Scientist: A lone phenylalanine sits among the many charged residues of this largely helical site, on an OmpH family outer membrane protein from a Bacteroidales bacterium.

The target sequence is: MKKIALTLCLAFAAFIGAQAQNVCYIDTEEILATVPEYQRVQDQLNKLADSYRTTLEDELNAVDKLYKDYQNKKASLSASERQRLEEEIITKERAVKTKQNTYFGEDGVMANKSEELLAPIKEKLQAAIDAVAYRYNCSLIIDLAITTGIVYRDSRYDLTDEVIEYLNK

The starting 76-residue minibinder is: DKEELKKELIENEEQIERLKRLLRRASSGGGGGANAPLPKYFLEQELYILLKRLRILARRYAIEDEDEDEDEDEDE

Colleague: All the structures and binding outcomes here are computational estimates, and none has been measured.

Scientist: Take binder Asn35 to Ala, Phe42 to Asn and Tyr48 to Pro. On the target, the original residues contact Asp143 and Ile146, Met110, and Arg53 and Glu57, respectively. These mutations would impair recognition. True?

Colleague: True, predicted recognition is far worse, with no reliable placement of the binder. Proline probably disrupts its second helix, though the other mutations may contribute.

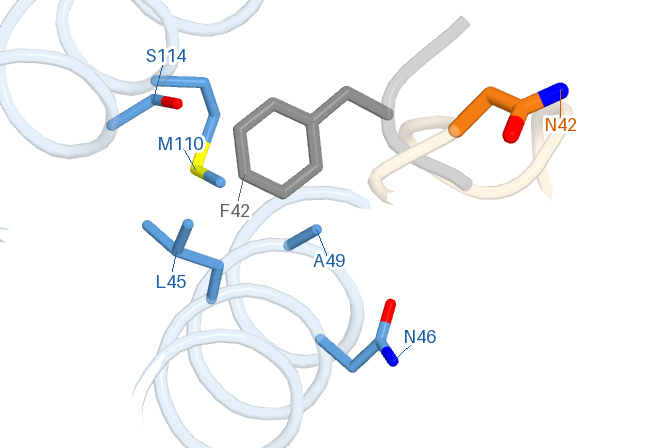
Binder Phe42 to Asn, with the old side chain gray, the new one orange, and target residues including Leu45 and Met110 blue. Each close-up shows one of several predicted models, with close polar atoms joined by dashes; the discussion ignores those that don't recur across predictions.

Scientist: Which way does binding move if Tyr48 to Pro comes with Ser28 to His instead? Ser28 grazes target Thr148.

Colleague: Downward, in the predictions. Neither new residue holds a contact, and binder Tyr41 loses target Asp50. The shared proline is the likely liability.

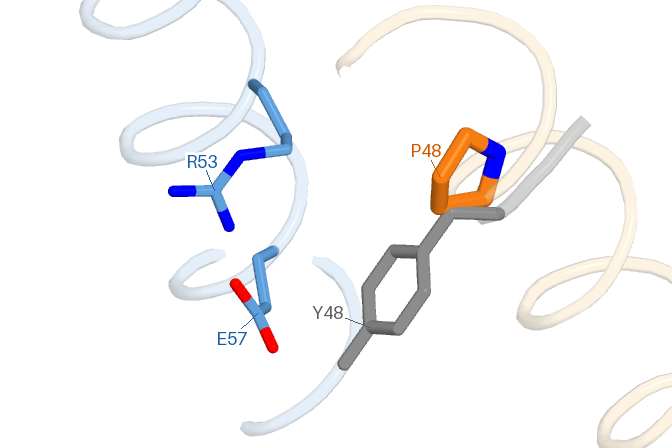
Binder Tyr48 to Pro beside target Arg53 and Glu57.

Scientist: Imagine Glu8 to Lys, Ile63 to Gly and Asp67 to Glu. The two acids form salt bridges with target Lys97 and Lys74, and Ile63 rests against target Tyr67. How does affinity compare?

Colleague: It is predicted to be far lower, with no dependable bound arrangement. The new lysine may repel Lys97, and glycine may loosen the helix.

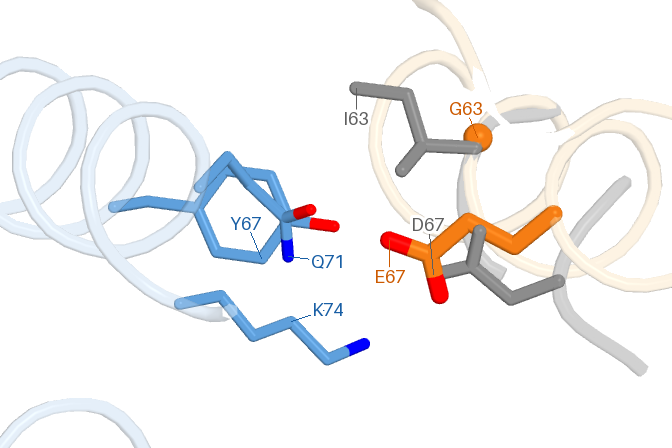
Binder Asp67 to Glu and Ile63 to Gly, overlaid on the earlier pose near target Tyr67, Gln71 and Lys74.

Scientist: Categorise Gln15 to Asn with Glu46 to Val. Gln15 hydrogen-bonds to target Gln100, and Glu46 lies against target Phe104.

Colleague: Strongly affinity-reducing, as modelled. Valine still meets Phe104, but asparagine seems too short to reach Gln100. Binder Tyr41, Gln45 and Arg53 also lose some packing, suggesting a wider loosening.

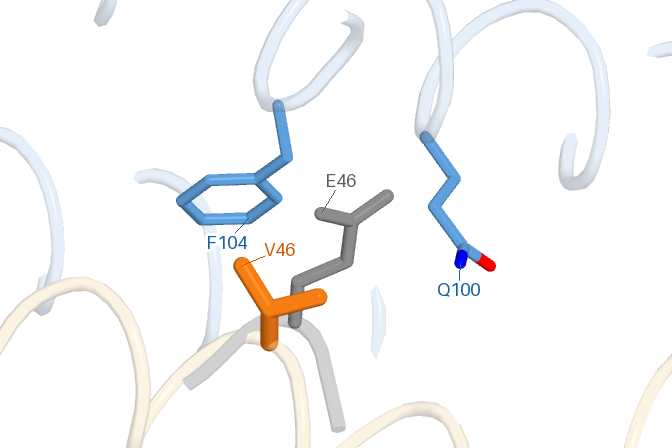
Binder Glu46 to Val beside target Gln100 and Phe104.

Scientist: Consider Glu4 to Arg, Leu38 to Ile and Glu64 to Asp. Only Glu64 has a steady contact, a hydrogen bond to target Tyr67. Recognition would suffer. True?

Colleague: Not true; predicted recognition improves, and this design becomes the incumbent, the basis for further mutations. Arg4 packs against target Ile90, despite the target's positive Arg94 nearby. Ile38 has no steady partner, and the new aspartate only grazes Tyr67. Binder Glu46 and Arg53 gain hydrogen bonds to target Gln100. These added contacts may explain the gain, but no single mutation can be credited.

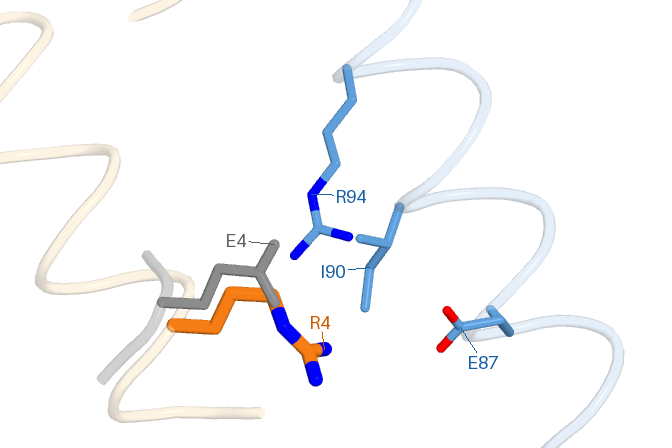
Binder Glu4 to Arg near target Glu87, Ile90 and Arg94.

Scientist: Where do Tyr41 to His and Lys52 to Gln move binding? Tyr41 touches target Asn46, Ala49 and Asp50. Lys52 forms a salt bridge with target Glu57 and also contacts Leu60 and Asn61.

Colleague: Predicted binding stays about level, so the incumbent remains. Histidine keeps the hydrogen bond to Asp50, while glutamine just brushes Leu60. The salt bridge appears dispensable here.

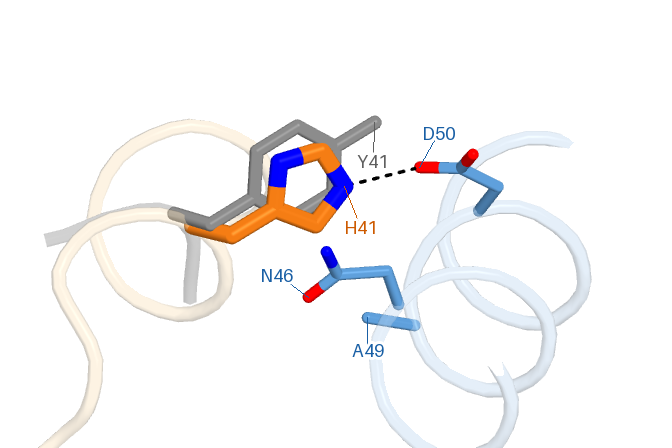
Binder Tyr41 to His beside target Asn46, Ala49 and Asp50.

Scientist: Picture the incumbent with Ala34 to Gln, Ile49 to Asn and Arg60 to Val. Ala34 makes backbone hydrogen bonds with target Thr28 and Lys122. Ile49 sits against target Arg53, Leu56, Glu57 and Leu60, and Arg60 against target Tyr67 and Ile89. How does it compare?

Colleague: Expected affinity is far lower, and the binder's position becomes uncertain. Polar asparagine probably suits the leucine patch poorly, though its effect is not isolated.

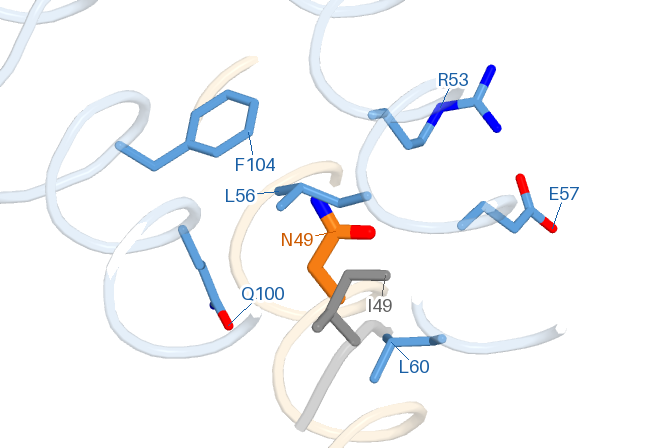
Binder Ile49 to Asn near target Arg53, Leu56, Glu57 and Leu60.

Scientist: How would you class Ser28 to Trp with Leu50 to Phe? The originals only skim target Thr148 and Gln100.

Colleague: As sharply affinity-reducing in the predictions, with no convincing complex. Such light contacts do not explain the drop; the larger rings may simply be hard to accommodate.

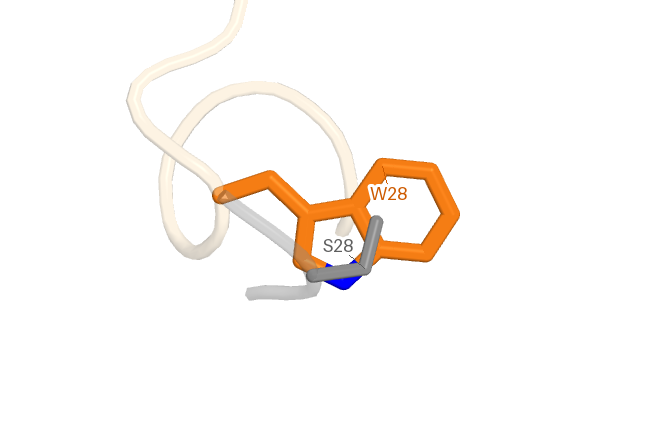
Binder Ser28 to Trp, with no target residue close enough to draw.

Scientist: Take Glu11 to Thr, Gly32 to His and Arg53 to Pro. Glu11 pairs with target Lys97, Gly32 brushes target Glu29, Ala145 and Ile146, and binder Arg53 contacts target Lys97 and Gln100. Is it true that recognition would weaken?

Colleague: True, and severely, by prediction. No trustworthy pose emerges. A proline within the helix and the removal of a salt bridge are both plausible causes.

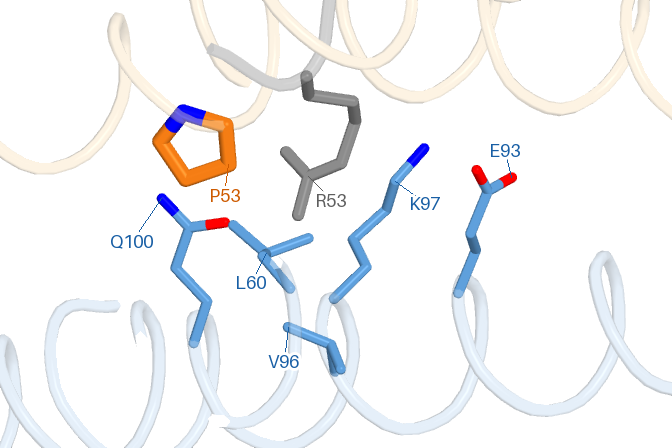
Binder Arg53 to Pro near target Glu93, Lys97 and Gln100.

Scientist: In what direction do Gly29 to Ser, Tyr48 to Phe and Lys52 to Arg take binding? Gly29 skims target residues 144 to 148, while Tyr48 and Lys52 both make polar contacts with target Glu57.

Colleague: Steeply downward, as computed. Serine only grazes the target loop. Phenylalanine keeps the ring's packing and arginine still reaches target Leu60 and Asn61, but both polar links to Glu57 vanish. Since glutamine is tolerated at binder position 52, the missing tyrosine hydroxyl or loop glycine may matter more than the salt bridge.

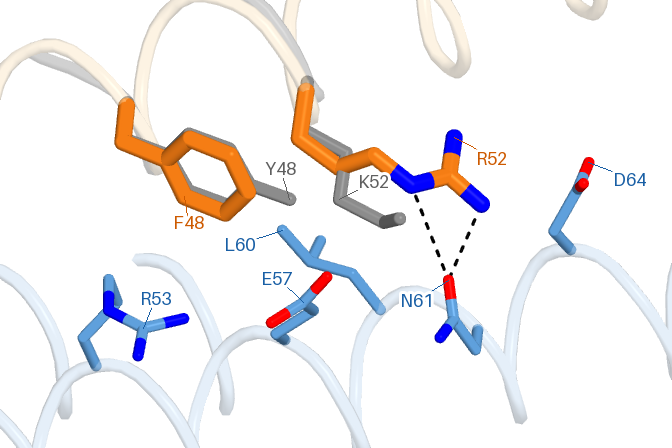
Binder Lys52 to Arg and Tyr48 to Phe beside target Arg53, Glu57, Leu60 and Asn61.

Scientist: Suppose only Ala34 to Asp and Lys52 to Phe differ from the incumbent. The alanine sits by target Thr28 and Lys122, the lysine by target Glu57, Leu60 and Asn61. What happens to affinity?

Colleague: Its predicted value falls greatly, with no credible docking. The loop may tolerate charge or bulk poorly, and a phenyl ring cannot replace lysine's polar bonds.

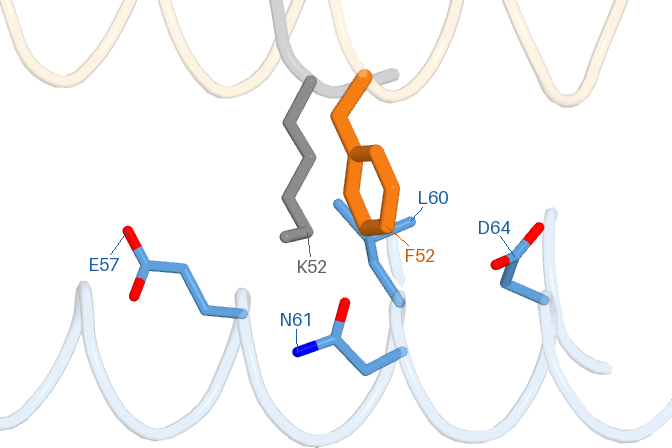
Binder Lys52 to Phe near target Glu57, Leu60 and Asn61.

Scientist: Categorise Ala34 to Tyr, at that same loop position, with Ile56 to Phe. Ile56 leans on target Leu60 and Asp64.

Colleague: Affinity-reducing, by prediction. Tyrosine adds target Leu125 and Gln126, and phenylalanine reaches target Val63, Asp64, Tyr67 and Glu93. However, binder Ile49 loses target Leu60, and binder Asn35 and Arg53 each lose a hydrogen bond. The rings may gain contacts at their neighbours' expense.

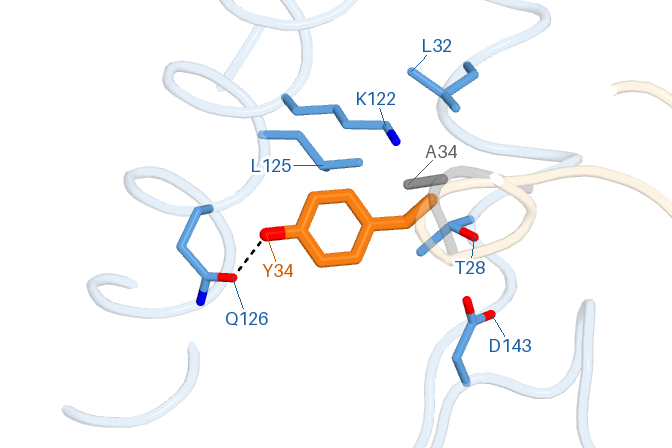
Binder Ala34 to Tyr among target Thr28, Lys122, Leu125 and Gln126.

Scientist: Consider Gly30 to Met, Pro39 to Gln and Arg53 to Val. The first two originals graze target Ala145 and Ser114, and the arginine meets target Lys97 and Gln100. Recognition would be impaired. True?

Colleague: Not true; modelled recognition holds roughly steady, and the incumbent stays. Methionine and glutamine find no lasting partners, while valine rests on target Leu60. The arginine seems replaceable, so any harm from proline there probably comes through the backbone.

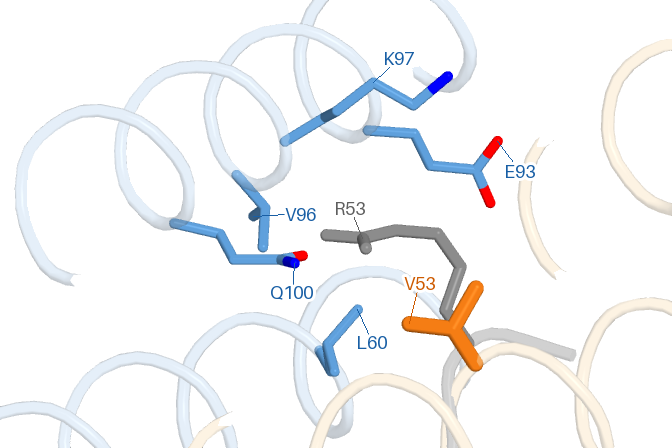
Binder Arg53 to Val near target Leu60, Glu93 and Lys97.

Scientist: Which way does binding go with Pro39 to Val and Arg60 to Trp? Pro39 skims target Ser114, and Arg60 lies against target Tyr67 and Ile89.

Colleague: Upward, in the predictions, making this the new incumbent. Valine has no steady contact. Tryptophan packs against target Val63, Asp64, Tyr67, Ile89 and Glu93, with a hydrogen bond to that aspartate and a backbone one to the tyrosine. Its broad ring plausibly fills the space between the target helices, although removing the proline may also help.

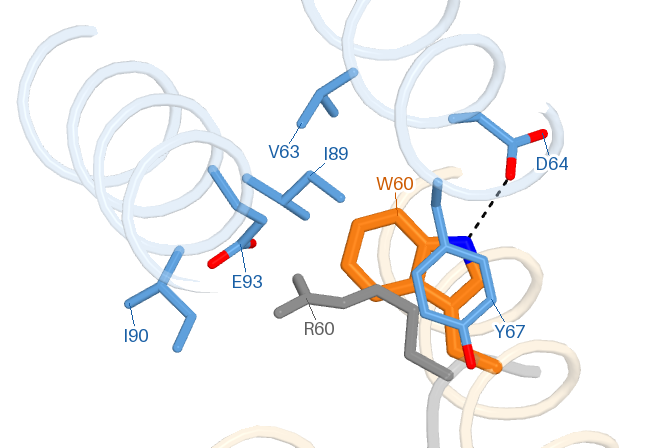
Binder Arg60 to Trp among target Val63, Asp64, Tyr67, Ile89 and Glu93.

Scientist: Imagine adding Gln15 to Thr, Glu46 to Met and Ile49 to Tyr. Gln15 now grazes target Gln100, Glu46 hydrogen-bonds to it and touches target Phe104, and Ile49 meets target Arg53, Leu56 and Glu57. How does affinity compare?

Colleague: It is computed to be far below the incumbent's, with no reliable bound structure. Tyrosine may crowd the isoleucine's space, and methionine gives up glutamate's polar group.

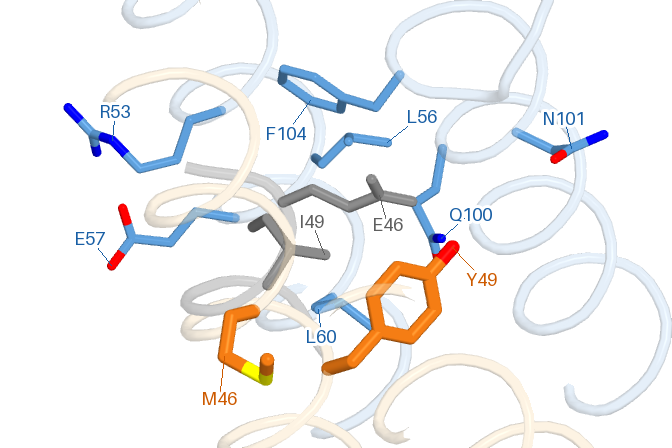
Binder Ile49 to Tyr and Glu46 to Met, overlaid on the earlier pose near target Leu56, Gln100 and Phe104.

Scientist: What category fits Gln15 to Ser, Gly29 to Val and Gln45 to Leu? Gln15 brushes target Gln100, and Gly29 now pairs backbones with target Ile146 and Thr147. Gln45 touches target Ala49 and Phe104 and hydrogen-bonds to target Arg53.

Colleague: Strongly affinity-reducing, as predicted. Serine and valine hold no contacts, while leucine keeps the packing without the hydrogen bond. Lost polar bonds in both loop and helix probably contribute.

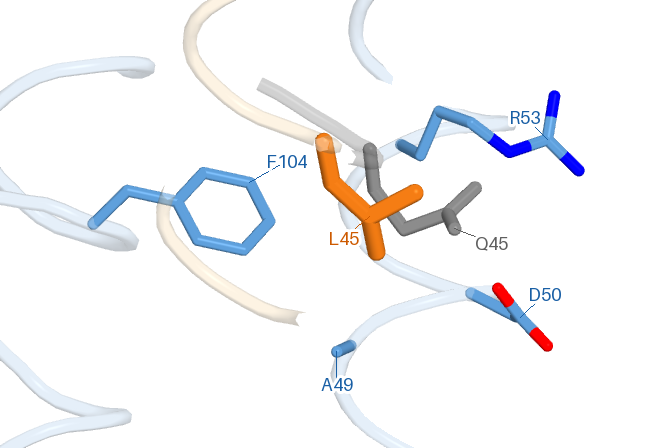
Binder Gln45 to Leu beside target Ala49, Arg53 and Phe104.

Scientist: Take Gly30 to Leu, Ile38 to Asp and Ile49 to Phe. Gly30 skims the target loop around Ala145, Ile38 now nestles against target Tyr38, Gln42, Leu45 and Leu118, and Ile49 lies by target Leu56. Recognition would decline. True?

Colleague: True, predicted recognition is far poorer, and the pose is uncertain. Aspartate would put charge into a mostly hydrophobic patch, and phenylalanine may be too large for its position.

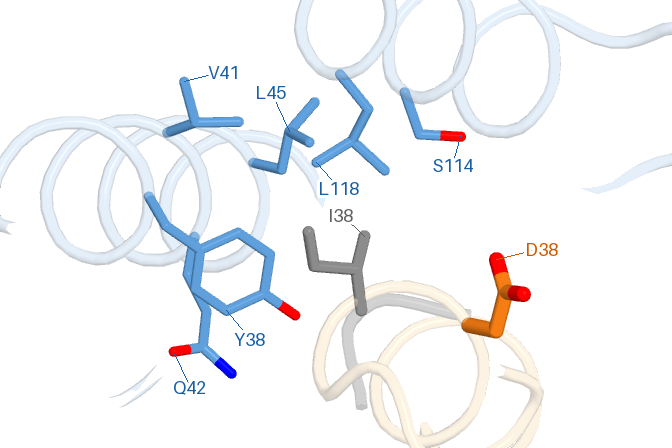
Binder Ile38 to Asp, overlaid on the earlier pose near target Tyr38, Gln42, Leu45 and Leu118.

Scientist: Which design comes out best overall?

Colleague: The one carrying Glu4 to Arg, Leu38 to Ile, Glu64 to Asp, Pro39 to Val and Arg60 to Trp. It is predicted to bind better than the start, with a confidently modelled interface.

Its sequence is: DKERLKKELIENEEQIERLKRLLRRASSGGGGGANAPIVKYFLEQELYILLKRLRILARWYAIDDEDEDEDEDEDE

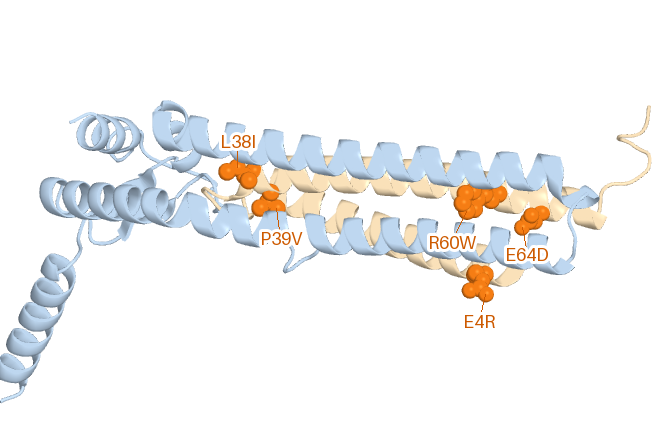
The final complex, with the target pale blue, the binder pale orange, and side chains that differ from the start as orange spheres.

Scientist: So what does this target want from a binder?

Colleague: The predictions favor a long helix that mixes close packing with polar bonds, though mutations made together leave individual roles inferred. On the binder, that means isoleucines at 38 and 49 against the target's leucines, and tryptophan at 60 beside target Tyr67. Binder Gln45, Glu46 and Tyr48 supply hydrogen bonds to target Arg53, Gln100 and Glu57, respectively. Around this core, the favored binder keeps acids at 8 and 11 facing target Lys97, glutamine at 15, and small loop residues at 29 and 34. Its positions 41, 52 and 53 allow some substitution.

The predictions argue against prolines in the middle of that helix, asparagine or aromatic rings at 49, charge at 38, and trading hydrogen bonds for purely hydrophobic contact. Extra bulk appears useful only where the target has room for it.